The binder covers a patch of Bacteroides alkyl hydroperoxide reductase made of several loops and the edges of nearby helices. The patch offers a tryptophan, a methionine and other nonpolar side chains, along with backbone groups and charged residues.

Target sequence: MVELANYKNKTFVLLDFWASWCMLCLKEIPKMKEVYKKYNEKGLTIIGISLDRVKDSWSEAIRKNNLNVWPQILSSETNEKDEKENNLSYLYNCDAIPFYVLIDEEGKVVAKWEHIGDVQLKELDMLIK

Starting minibinder, 63 residues: MILRIRLEYEDGEVTEYLLDTDRNTMYWKNSKGEFTPIDFEIGLRSLKKMVAWAERVFIEEIQ

The predicted pose of the binder on its target:
């Protein structure tokens, strides 16, 4: 389990739920890199959470898409018992991907998105100064 | 039954899935051409979104 409370700098956190098999997720990567470039130094941490069941597919997708820019975790590896209720996608009510959860500096979920585009960037501009 | 689903996107990207409606299982064709398992519930719901954005959709029943 990734402990979000261990981020000592108290940043906004954007959870990026994706998978190698999700072409729409992969097509949003350029926008996510734009978000990283613009907001990382303004107090935004991005964490990629993959729902891949095959580790090699996950690793290959990270390599092919240069996703080592921000921390990447494999959701199945955060659940020692492989129980549904301990899965990150279940904990944040992720029914489908792409899916994003924005968490503020106090740990409160302040937005959930089903894609990332210009509207979402405007919301980030309003929240992160 | 087993459905083979192929999505083609405007930029030329192609992705393929197998959906077994009798076993409630789903697979994705990886870069090596191998069908590997994906979560059925999340995969199926995500497919709805992926189909909506695809330029062309091909569905073939196989067995």

The binder's strands lie against target S20, W21, M23, K27 and V54, while its helix meets target W21, L24, L51, the loop from D95 to P98, and E114. Every structure and effect here comes from computational prediction, with nothing measured in a lab. Each variant is made from the best design so far, called the reference, and compared with it. Mutations are always in the binder.

What is your best estimate: does I38Y strengthen, weaken or preserve binding? Binder I38, in a loop, rests against target W21 and makes a backbone hydrogen bond to target R53.

Result: It weakens binding greatly, by this prediction. The variant cannot be placed on the target with confidence, so its contacts are unknown. An aromatic ring may be too bulky for the space beside W21. The starting design remains the reference.

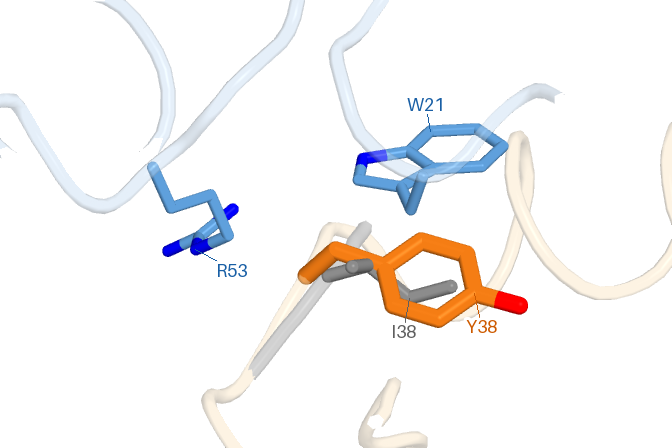
I38Y beside target W21 and R53, with the old side chain gray, the new one orange and target residues blue. The close-ups each come from a single predicted structure, whose polar contacts are dashed; a bond that most other predictions lack is treated as absent in the text.

Should we worry that W28I with I38W might wreck binding? Binder W28, on the third strand, lies against target S20 and W21, and binder I38 touches that same tryptophan.

Result: Yes, binding is predicted to become far worse. Again no reliable arrangement emerges. Neither mutation is isolated, but the outcome fits the idea that position 38 has little room for a ring.

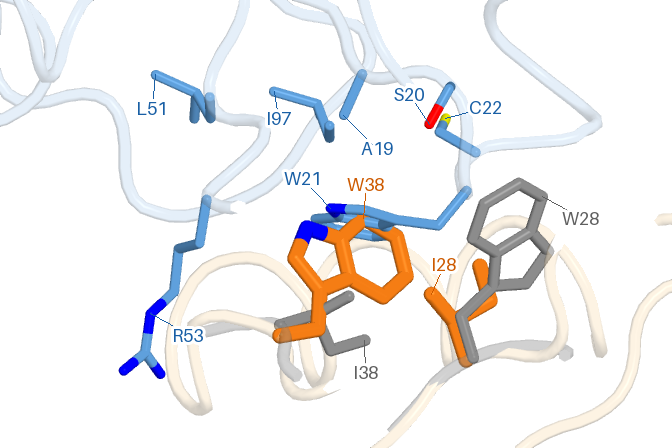
W28I and I38W laid onto the reference pose, near target S20, W21, L51, R53 and I97.

In what direction, if any, would E13D with W28F move binding? Binder E13, on the second strand, touches target M23, while binder W28 covers target S20 and W21.

Result: Downward, in the prediction. The binder shifts on the target. Its D13 keeps the M23 contact and adds a salt bridge to target K27, while F28 touches W21 but loses S20. The smaller ring may cover this loop less well, though the two mutations cannot be judged apart.

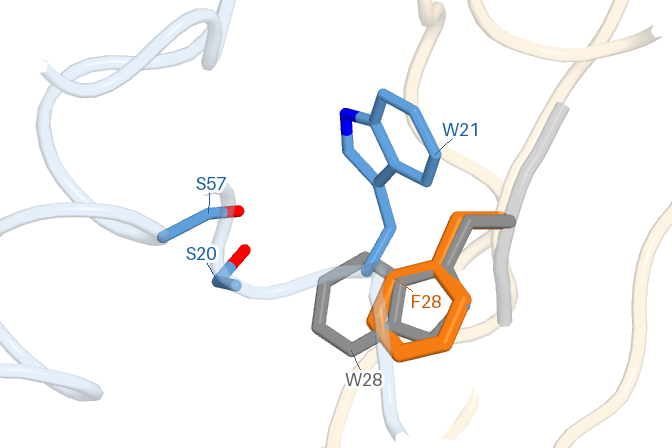
W28F with target S20, W21 and S57.

Is binding impaired by E13D with K49R? Binder E13 lies against target M23, and binder K49, on the helix, hydrogen bonds to the backbone of target P98 and E114.

Result: Not at all; predicted binding is enhanced, and both mutations enter the reference. D13 touches target M23 and forms a salt bridge with target K27. R49 hydrogen bonds to the backbone of target A96 and P98, leans on A96 and E114, and forms a salt bridge with E114. Binder I42 and S46 gain packing against target D95 and I97 respectively, while binder M50 loses target L24. Both new charge pairs plausibly help, but neither mutation can take the credit alone.

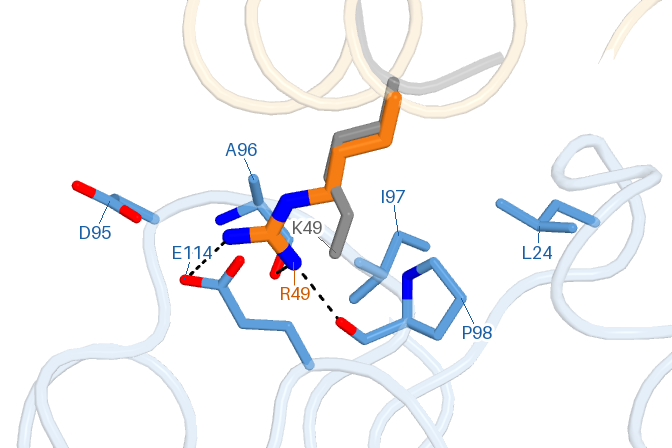
K49R with target L24, E114 and the loop from D95 to P98.

Would you estimate that R49L strengthens, weakens or preserves binding? Binder R49 ties the helix to target A96, P98 and E114.

Result: It weakens binding, by this prediction. L49 only grazes those residues and target L24 and I97. Leucine's side chain can form neither hydrogen bonds nor a salt bridge, and it appears to gain too little packing in exchange.

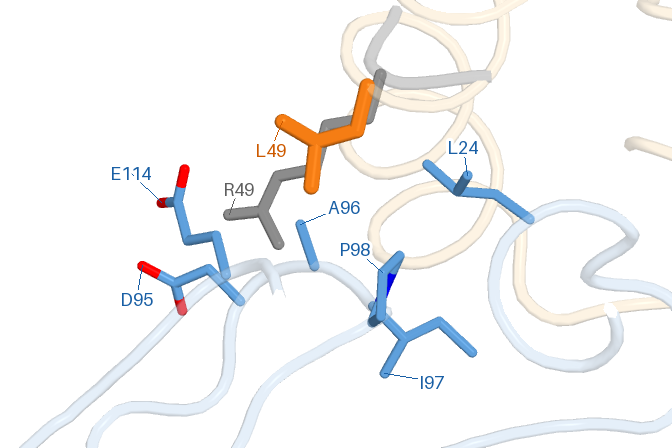
R49L with target L24, A96, I97, P98 and E114.

Is there reason to fear that Y17M spoils binding? Binder Y17, on the second strand, presses against target W21 and hydrogen bonds to its backbone.

Result: Yes, binding is expected to worsen sharply. M17 still touches W21, but the hydrogen bond is gone. Several other contacts lapse, including binder T15 with target M23 and the bond from binder R49 to target A96. Tyrosine's rigid ring and hydroxyl probably position the binder in a way that flexible methionine cannot.

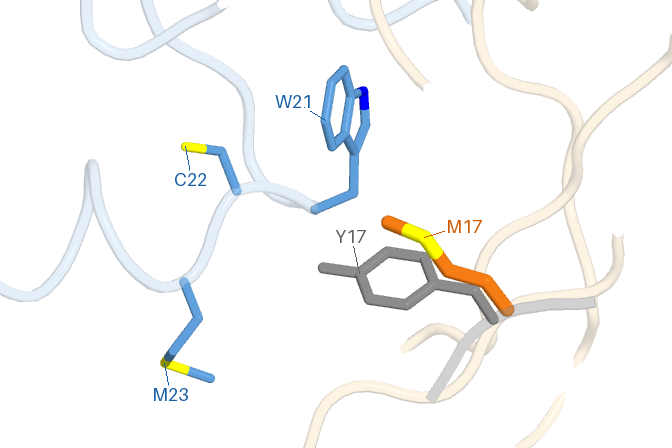
Y17M with target W21, C22 and M23.

Which way, if at all, would S46V move binding? Binder S46, on the helix, sits against target W21 and I97 and hydrogen bonds to the I97 backbone.

Result: Steeply downward, as modelled. V46 touches target W21, A96 and I97 but has no hydroxyl for the bond. Binder R49 trades its hold on A96 for a bond to the I97 backbone, and binder I42 loses target D95. The missing hydroxyl, the added bulk or both could be responsible.

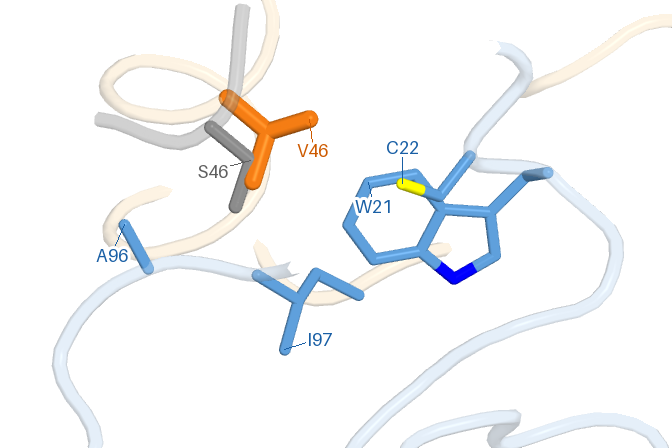
S46V with target W21, C22, A96 and I97.

Does G43P with R49M impair binding? Both sites are on the binder's helix, where G43 only brushes target W21 and R49 engages target A96, P98 and E114.

Result: No, predicted binding is about preserved, and the reference stays. P43 now rests on W21, and M49 gives up arginine's contacts to meet target L24, as does binder M50. Binder I42 moves from target W21 to A96. New nonpolar packing may offset the lost polar bonds, though each mutation's share is unknown.

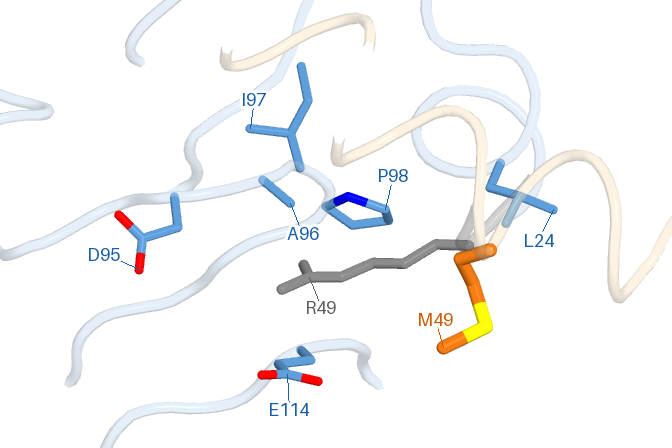
R49M with target L24, A96, P98 and E114.

By your best estimate, does T36V strengthen, weaken or preserve binding? Binder T36, on the fourth strand, lies against target V54.

Result: It strengthens binding, by this prediction, and T36V is carried forward. V36 makes only glancing contact with target V54 and S57, so the contacts do not explain the gain. Replacing a hydroxyl with a methyl group may suit the nonpolar neighbor or steady the strand.

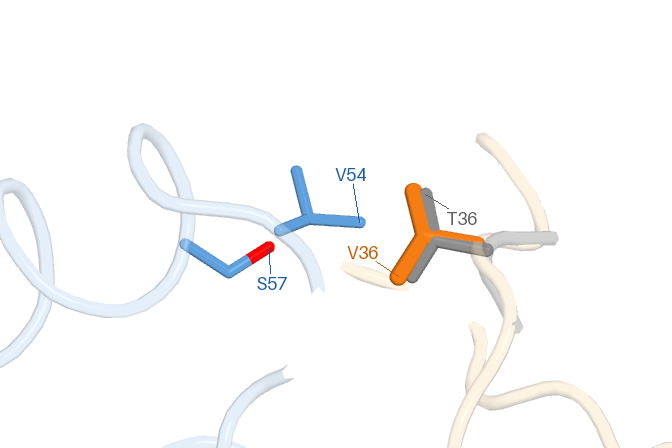
T36V with target V54 and S57.

Should we be concerned that D39E with I42F might ruin binding? Binder D39, in a loop, skims target R53. Binder I42, on the helix, fits against target W21, L51 and D95.

Result: Yes, binding is predicted to be much worse. The binder shifts, neither new residue keeps a lasting contact, and binder Y17 no longer packs against target W21. A phenyl ring crowding the space at position 42 is a plausible cause, but D39E may contribute.

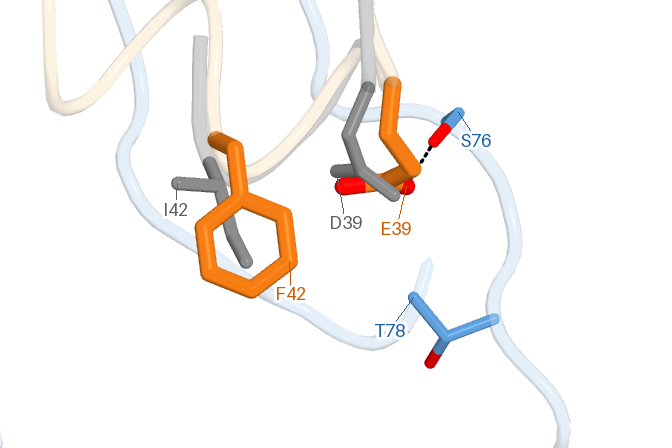
I42F and D39E with target S76 and T78, the reference laid onto the variant's pose.

In what direction, if any, does S46N take binding? Binder S46 is tucked against target W21 and I97, with a hydrogen bond to the I97 backbone.

Result: Far downward, in the prediction. N46 keeps a bond to that backbone and touches target W21, A96 and I97. Binder R49 gains backbone bonds but loses its salt bridge to target E114, and binder M50 leaves W21. Since valine also fares badly, size seems to matter here even when a hydrogen bond survives.

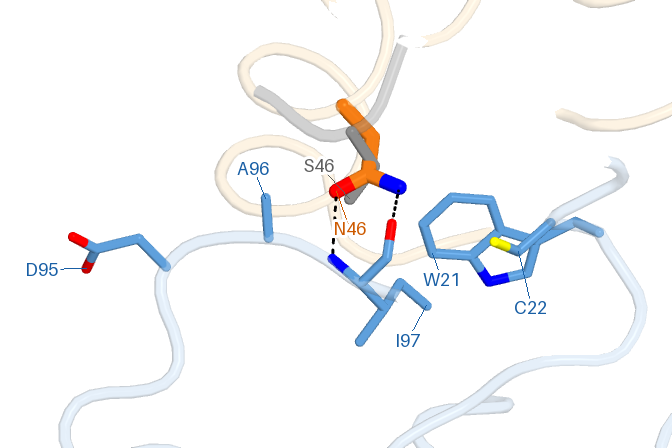
S46N with target W21, C22, D95, A96 and I97.

Is binding impaired by Y9F? Binder Y9, on the first strand, lies across target M23 and K27.

Result: No, it is predicted to improve, and Y9F joins the reference. F9 keeps both contacts. Binder M50 moves from target W21 to M23, and binder S46 loses its packing against target I97 while keeping the hydrogen bond. Removing the hydroxyl may let the nonpolar groups around M23 settle better, though the contacts give no clear cause.

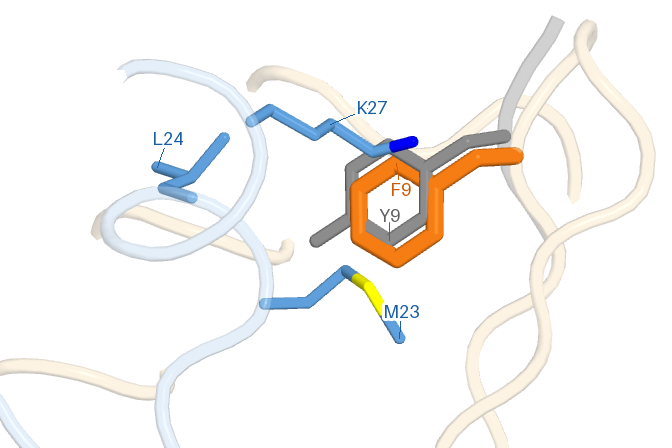
Y9F with target M23, L24 and K27.

Do you expect Y17R with E41K to strengthen, weaken or preserve binding? Binder Y17 holds target W21 through packing and a bond to its backbone, while E41, on the binder's helix, hardly reaches target D95.

Result: The pair weakens binding greatly, by this prediction. The binder adopts a different pose, in which neither new residue holds a consistent contact. Given the outcome of Y17M, losing the tyrosine is the likelier cause, although the charge reversal at position 41 is not tested alone.

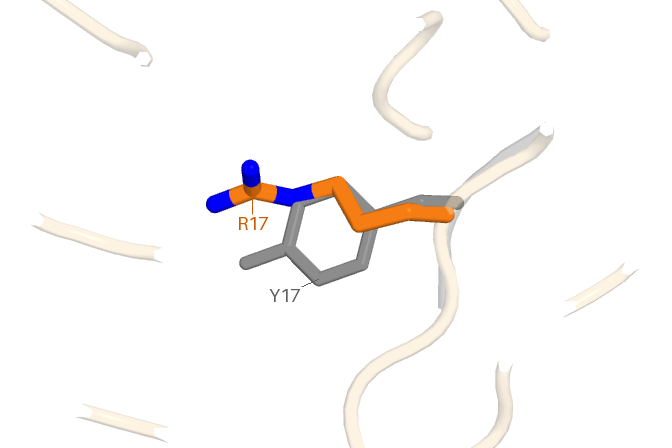
Y17R with the reference laid onto the variant's pose and no target residue near enough to draw.

Should we worry that F9A with M50G might wreck binding? Binder F9 covers target M23 and K27, and M50, on the binder's helix, touches target C22, M23 and L24.

Result: No, the pair seems to leave predicted binding alone, and the reference is kept. A9 still reaches M23, while G50 has no stable contact. Binder W53 now lies against target M23 and K27, which may make up for the two trimmed side chains.

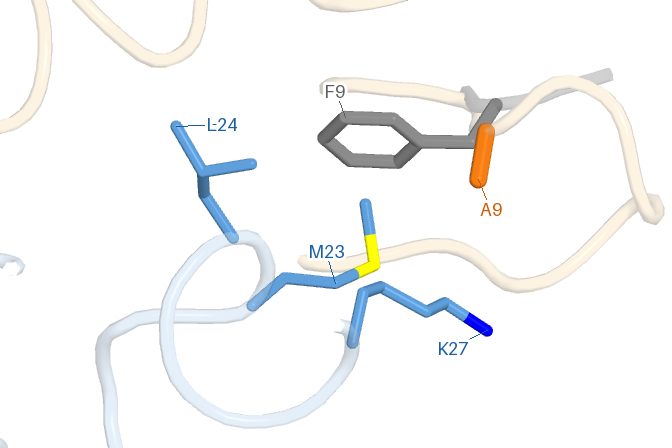
F9A with target M23, L24 and K27.

Where, if anywhere, would S46F move binding? Binder S46 touches target W21 and bonds to the backbone of target I97.

Result: A long way downward, as computed. No trustworthy placement of the binder is found. Phenylalanine is bigger than either valine or asparagine, so the outcome supports the inference that this site has room only for a small side chain.

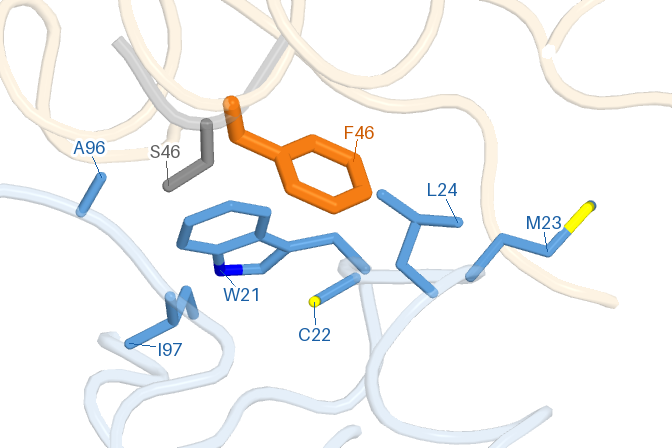
S46F with target W21 to L24, A96 and I97.

Does T21V impair binding? Binder T21 sits in a loop and has no regular contact with the target.

Result: No, binding is predicted to be preserved, and the reference does not change. V21 makes no lasting contact either. This is the same substitution as T36V, but here it presumably lies too far from the target to matter.

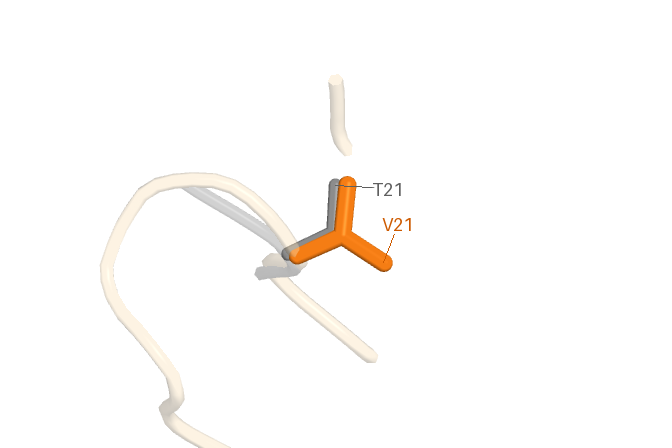
T21V, with no target residue close enough to be shown.

What would you estimate for F9D: stronger, weaker or preserved binding? The ring of binder F9 rests on target M23 and K27.

Result: About preserved, by this prediction, so the reference keeps F9. D9 touches M23 and forms a salt bridge with K27. Binder W53 gains contact with both, while binder D13 loses M23 and binder M50 trades target L24 for W21. The charge pair and W53 may together stand in for the ring.

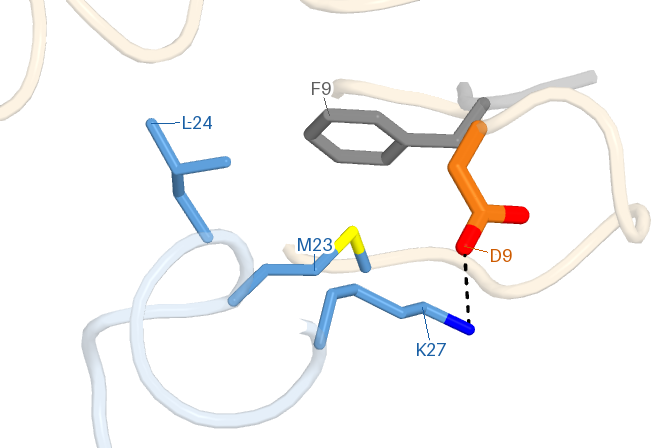
F9D with target M23, L24 and K27.

The best design of the series carries E13D, K49R, T36V and Y9F, and its predicted binding ranks far above that of the start, with a confidently modelled interface.

Final sequence: MILRIRLEFEDGDVTEYLLDTDRNTMYWKNSKGEFVPIDFEIGLRSLKRMVAWAERVFIEEIQ

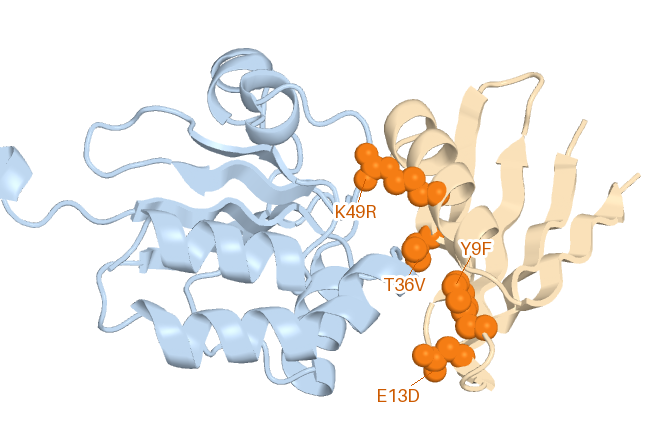
The whole final complex, with the target pale blue, the binder pale orange and side chains that differ from the start as orange spheres.

The predictions favor a binder that fits closely around target W21 and hydrogen bonds to the nearby backbone. Binder Y17, W28, I38, I42 and S46 form that core. Position 17 does best with tyrosine's ring and hydroxyl, position 38 with isoleucine, and position 46 with a small serine that bonds to target I97. Tryptophan at 28 and isoleucine at 42 also look worth keeping, though that evidence comes from paired mutations.

Around the core, the predictions favor complementary charges, with binder D11 and D13 facing target K27 and binder R49 facing target E114. They also prefer valine at 36, near target V54, and phenylalanine over tyrosine at 9. The edge near target M23 and K27 appears forgiving, since it accepts aspartate at binder position 9, or alanine there together with glycine at 50.

The changes to avoid, by these predictions, are larger side chains at 46, aromatic rings at 38 and probably 42, and loss of the tyrosine at 17. Leucine at 49 is also unfavorable, although methionine there is tolerated alongside proline at 43.